User: The target is an Ead/Ea22-like family protein from Enterobacteriaceae.

Target sequence: MTALNKQAQVIISDIRLKHGSGDVYAPIIRWDEFEVITGALEAAERRIAELEAREVAVKQFDDFQIVHYGGSEDYAKGYIDCQNNYNKALTATGIGVKGE

Starting binder: MSLARLLLRALPSASPEDRRLATRLVLIIQIFRAVQKELKRNYKRALKKAKKKGDKREIKRLKRNFKREFRIYKRYQKRAERLFRRLAKHFKN

Backbone model:
């Protein structure tokens, strides 16, 4: 269980305790709890954007194949060259190449 | 489709990092849902009391505060849900 998971459980428990207090004007979560949660959300967003950037590189390779290699005699040679460039781009970004 | 069902379908194929990220997003969504639910309950109770007293100033204050706070938490919940769906698309490859 990560530190965030423990913090989330504490926050959920605190919300339930406040519900039982009867104080309808008390803050539902503390400002420090809110900042932890929103900070974790921002970190997740940055990480997802990094993953999507790697996916866009793969998609651009696929779009290039569609535009340049549909049905011609040069298709096999161009496909092999693009595959090698794709593998190099994945290696340069630090993404492992699946199955070669 | 519920987030739990999406998680169950995607998690077996996800990397350990992706699993941790998906779990974190689900926890964040659950927290903001719980906050919204409790805010609604508190608002309803306070509004009922203010209406019994005929306190129009308190009624306006309660509505204004509820709208402001609820919008903030709903926006963060929706942002976290959008991030989870973006991450789930990545799992499919």

Model: All structures and binding outcomes here come from prediction rather than measurement.

User: How would you describe the impact of the binder substitutions Leu21Phe/Glu38Arg/Ala80Leu?

Model: Strongly negative, by prediction. In the starting binder's second helix, Leu21 rests against target Ala44, Arg47 and Ile48, and Glu38 hydrogen-bonds to target His19. The variant cannot be placed reliably. Extra bulk or the reversed charge could be responsible.

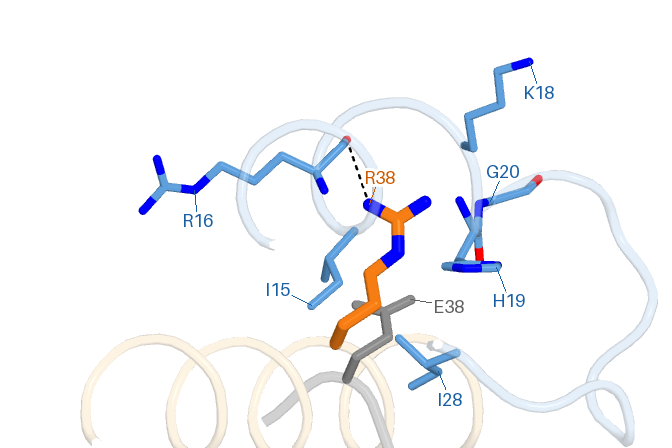
Glu38Arg near target Ile15, His19 and Ile28, with the old side chain gray, the new orange and target residues blue. Dashes in these pictures mark polar contacts in a single prediction; some don't hold up in repeat predictions, and the text doesn't count them.

User: Can Ile28Val/Glu38Gly/Leu62His be regarded as beneficial?

Model: No, it is predicted to be inconsequential, so the incumbent stays. Val28 keeps target Ile37 but loses Ala40 and Leu41, while His62 makes no lasting contact. Gly38 hydrogen-bonds to target His19 through its backbone, suggesting the glutamate is dispensable here.

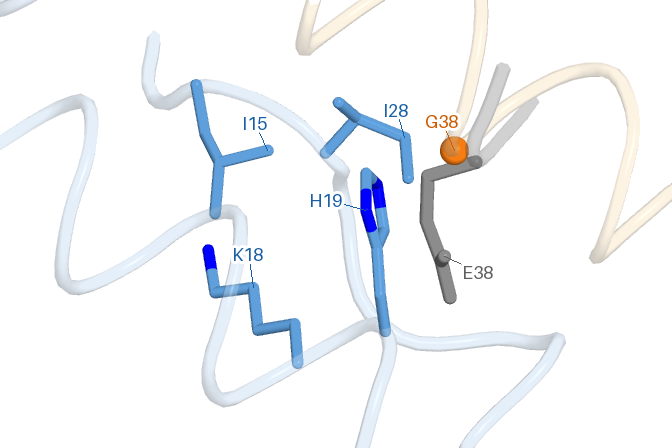
Glu38Gly beside target Ile15, His19 and Ile28.

User: Is Glu17Tyr/Tyr73Arg/Ala80Val expected to bind less well than the incumbent?

Model: Yes, weaker binding is predicted, with no dependable pose. The step removes Glu17's salt bridge to target Arg47 and puts a charge where Tyr73, in the binder's third helix, meets target Phe34. Either might hurt.

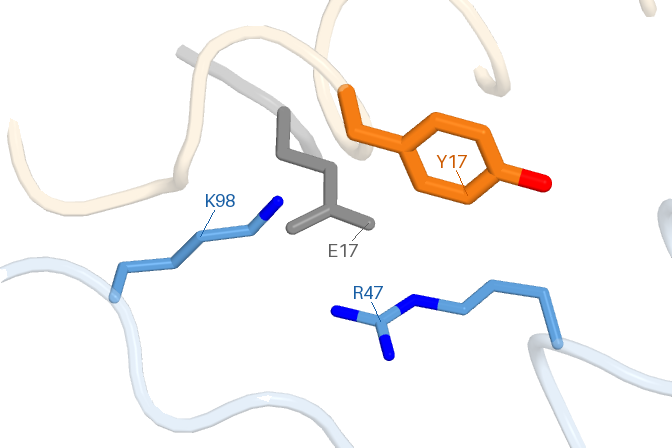
Glu17Tyr with target Arg47 and Lys98.

User: Does the binder do better with Leu25Ala/Leu83Ile?

Model: No, it is predicted to bind worse, and its placement is uncertain. Leu25 covers target Ala44, and Leu83 lies against target Leu41, Glu45 and Ile48. Shortening one and moving the other's branch may spoil the fit along this helix.

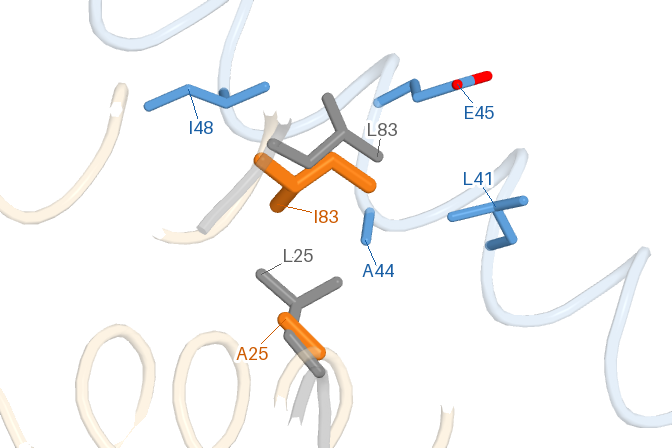
Leu25Ala/Leu83Ile facing target Leu41, Ala44, Glu45 and Ile48.

User: Would Ile28Thr/Ala46Ile/Arg86Trp be predicted to bind less well than the incumbent?

Model: Yes, less well, as modelled, without a trustworthy pose. Thr28 brings a hydroxyl to a position facing target Ile37, Ala40 and Leu41, and Trp86 cannot replace arginine's salt bridge to target Glu52. Both are plausible costs.

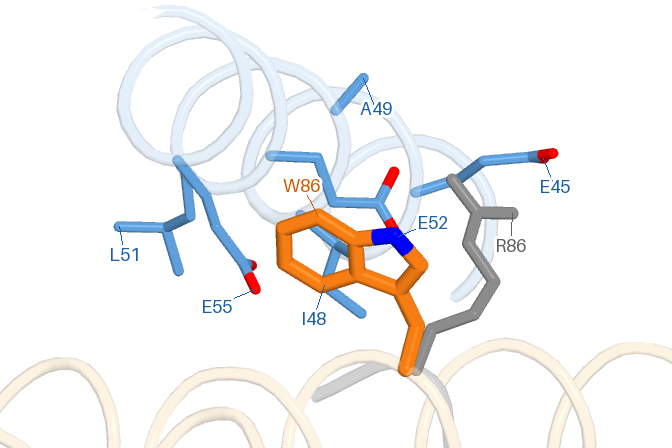
Arg86Trp, overlaid on the earlier pose, near target Ile48 and Glu52.

User: Does Leu25Trp/Arg41Leu/Ile72Leu disrupt association with the target?

Model: Yes, severe disruption is predicted, and no convincing pose emerges. Tryptophan may be too large opposite target Ala44, and leucine cannot make Arg41's hydrogen bond to target His19. Their separate effects are unknown.

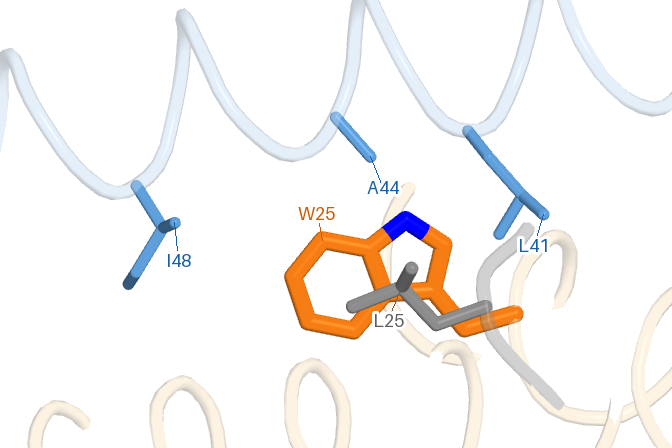
Leu25Trp opposite target Leu41, Ala44 and Ile48.

User: What impact does Phe32Ser/Ala46Phe have?

Model: A very negative one, most likely, with the modelled complex left unresolved. Serine probably cannot cover target Phe34 and Ile37 as Phe32 does, and a ring replacing Ala46 may crowd the target loop at Val24.

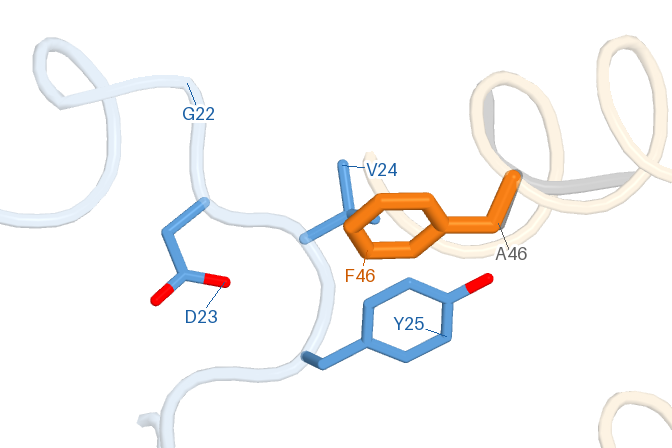
Ala46Phe, overlaid on the earlier pose, beside target Gly22 to Tyr25.

User: Is Glu17Asp/Glu38Asp/Leu39Met beneficial for engaging the target?

Model: No, it is predicted to be detrimental, with no reliable placement. The shorter acids might fall short of target Arg47 and His19. Yet glycine is tolerated at binder position 38, so lost reach there is an incomplete explanation.

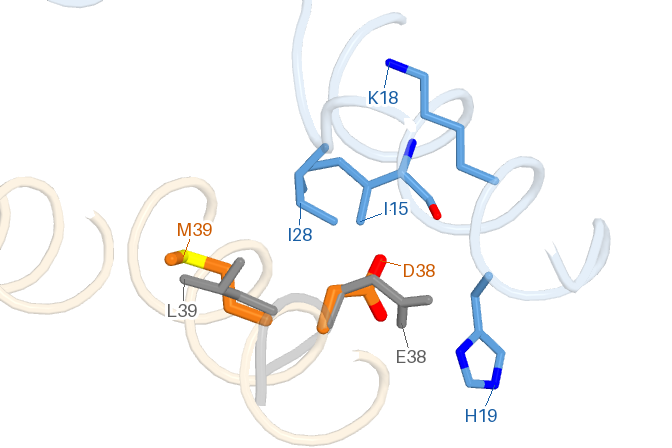
Glu38Asp/Leu39Met, overlaid on the earlier pose, near target His19 and Ile28.

User: Is weaker binding expected from Asn42Arg/Tyr73Trp/His90Ile?

Model: No, far better binding is predicted, and this becomes the incumbent. Where Asn42 touches only target Val24, Arg42 reaches along that loop and hydrogen-bonds to the backbone of Asp23 and Ala26, despite the positive Lys18 nearby. Arginine's long, donor-rich side chain suits exposed carbonyls.

The larger Trp73 adds target Ile29 to Phe34, and Ile90 adds target Glu52 to Leu51. The pose also shifts, parting binder Glu17 from target Arg47, so no single substitution can take the credit.

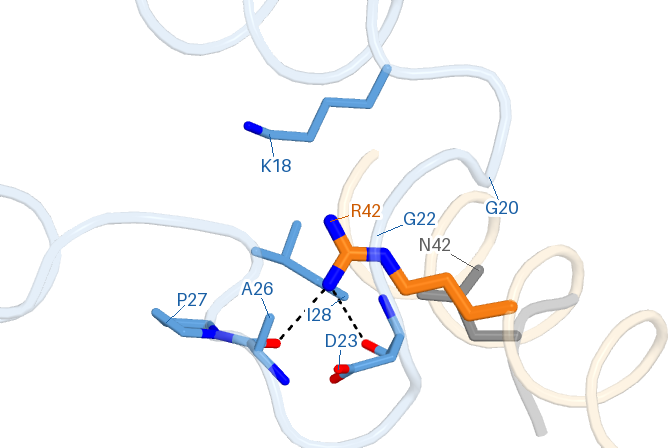
Asn42Arg among target Lys18, Gly20, Gly22, Asp23 and Ala26.

User: Is the new incumbent predicted to bind better with Phe32Leu/Glu58Met/Leu87Phe?

Model: No, worse, by prediction. Phe32 now lies against target Ile37 and Leu41, and the smaller leucine holds neither, a likely cost. Met58 finds no steady partner, and Phe87 meets only target Ile48, as leucine does.

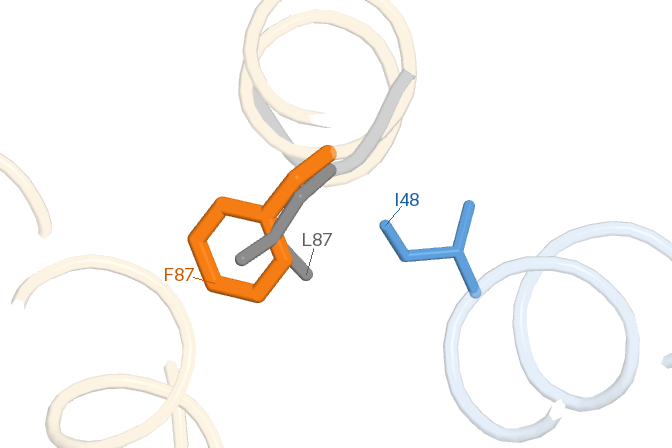
Leu87Phe beside target Ile48, with the old binder overlaid on the new pose.

User: Would Arg20Glu/Arg41Tyr be expected to bind less well than the incumbent?

Model: No, it is predicted to bind better, and both substitutions carry forward. Glu20 keeps the backbone hydrogen bond to target Asn5 and adds one from its side chain, though arginine's contact with target Thr2 goes. Tyr41 lies against target His19 and Gly20, like the arginine it replaces. The added bond or the flat ring may explain the gain.

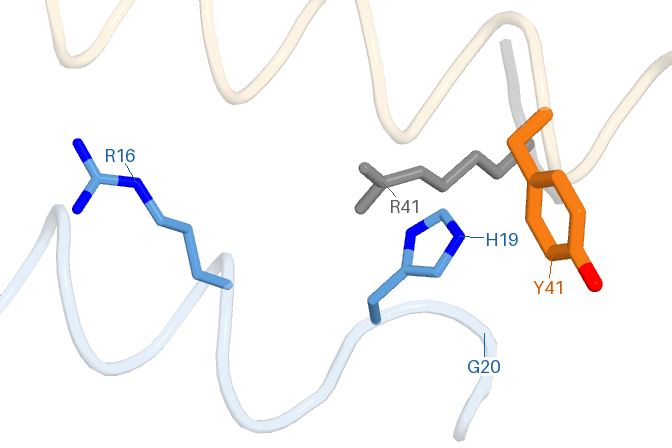
Arg41Tyr beside target Arg16, His19 and Gly20.

User: Does Glu17Ile/Arg24Phe/Leu83Met disrupt association?

Model: Yes, association is predicted to weaken. Phe24 newly touches target Ala40 and Ala44, and Met83 reaches target Leu41 and Ala44, while Ile17 stays unengaged. Arg24's hydrogen bond to target Asn5 is lost, however, which may outweigh the added nonpolar contact.

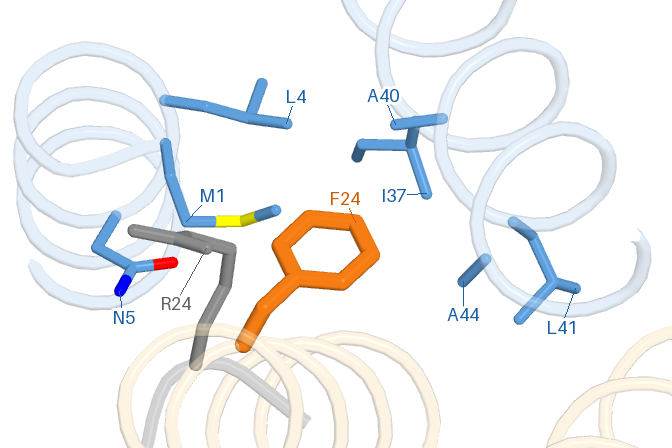
Arg24Phe near target Leu4, Asn5, Ala40 and Ala44.

User: How would you describe the impact of Asp18Asn/Phe91Glu?

Model: Negligible, according to the prediction, and the incumbent stands. Asp18 only grazes target Arg47 and Leu51, and Phe91 only Leu51. Asn18 still brushes that leucine and Glu91 loses touch, so these edge positions seem to contribute little.

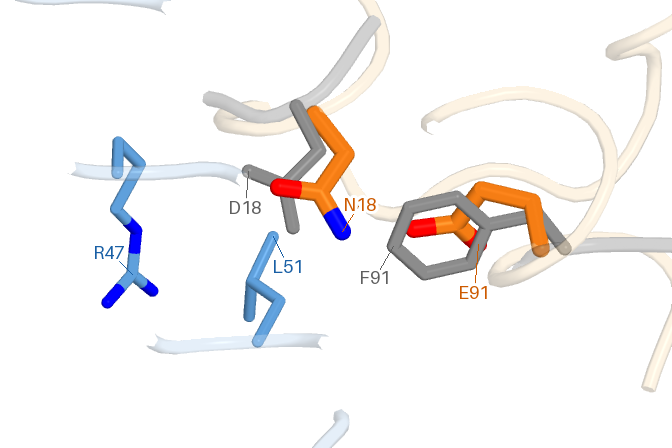
Asp18Asn/Phe91Glu near target Arg47 and Leu51.

User: Can Phe32Val/Arg42Thr/Ile90Asp be regarded as beneficial?

Model: No, it is expected to be detrimental, and the pose moves. Val32 loses target Ile37 and Leu41. Thr42 hydrogen-bonds to target Lys18 but gives up arginine's bonds to the loop backbone. Asp90 trades contact with target Leu51 and Glu52 for a like charge near Glu55. All three may contribute.

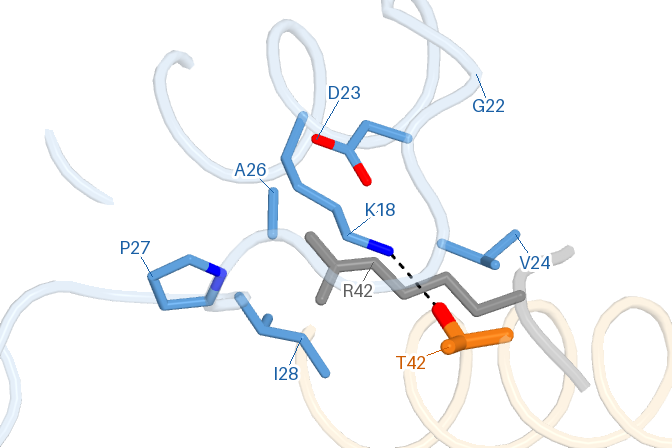
Arg42Thr near target Lys18, Gly22, Asp23, Val24 and Ala26.

User: Is Ala34Asp/Glu38Ile/Arg86Glu predicted to bind less well?

Model: Yes, weaker binding is expected. Asp34 gains a salt bridge to target Arg16, but Ile38 cannot keep glutamate's hydrogen bonds to target His19 and Gly20. Glu86 replaces salt bridges to target Glu45 and Glu52 with probable repulsion from Glu52.

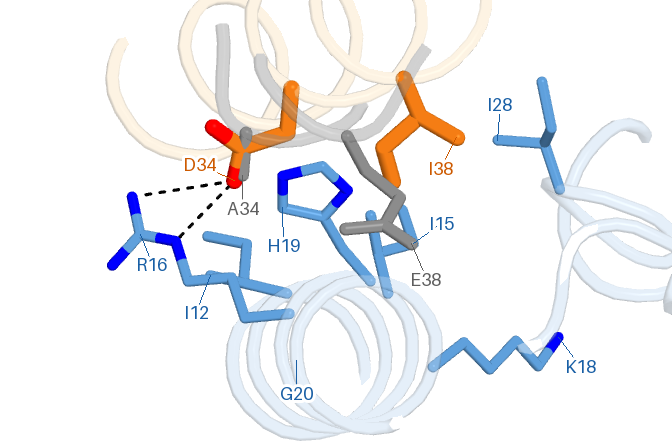
Ala34Asp/Glu38Ile near target Ile15, Arg16, His19 and Gly20.

User: Is the binder expected to bind better with Glu38Asn/Arg79Lys?

Model: No, the prediction is worse. Lys79 preserves the salt bridge to target Glu45, whereas Asn38 loses the hydrogen bonds to target His19 and Gly20, and binder Arg42 lets go of target Gly22. The loop side therefore seems the likelier cause.

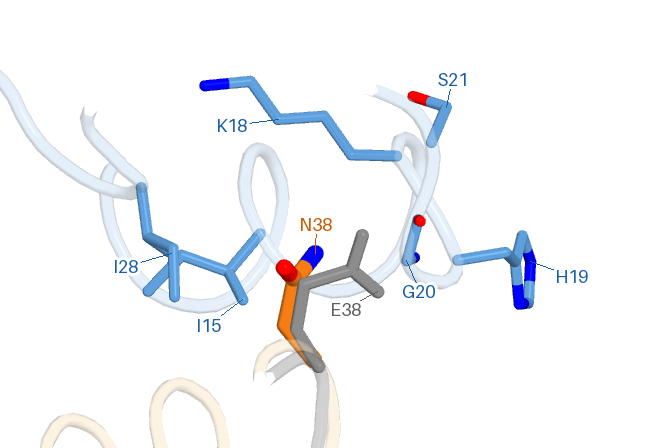
Glu38Asn beside target His19, Gly20 and Ile28.

User: Which design is best overall?

Model: The one carrying Arg20Glu/Arg41Tyr/Asn42Arg/Tyr73Trp/His90Ile, predicted to bind far better than the start, with a confidently modelled interface.

Its sequence: MSLARLLLRALPSASPEDRELATRLVLIIQIFRAVQKELKYRYKRALKKAKKKGDKREIKRLKRNFKREFRIWKRYQKRAERLFRRLAKIFKN

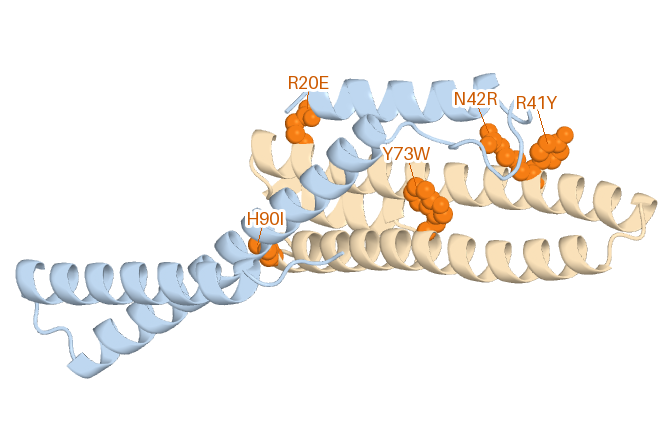
The final complex, with the target pale blue, the binder pale orange and the substituted side chains as orange spheres.

User: What does this target want from a binder?

Model: The predictions favor a nonpolar core with polar anchors around it, though grouped substitutions leave each position's share uncertain. Binder Ile28, Ile31 and Phe32 gather around target Ile37, Trp73 and Tyr76 cover target Phe34, and Leu83, Leu87 and Ile90 follow target Ile48 and Leu51.

At the target loop, they favor Arg42 bonding to the backbone, with Tyr41 and Glu38 against target His19 and Gly20. Elsewhere, binder Glu20 and Arg24 hydrogen-bond to target Asn5, and positive side chains at 79 and 86 complement target Glu45 and Glu52.

They argue against shrinking binder Phe32, enlarging Ala46, and placing acids at 86 or 90. Every variant that puts another side chain at 38 also fares worse, with only glycine tolerated, and added nonpolar contact need not repay a lost hydrogen bond.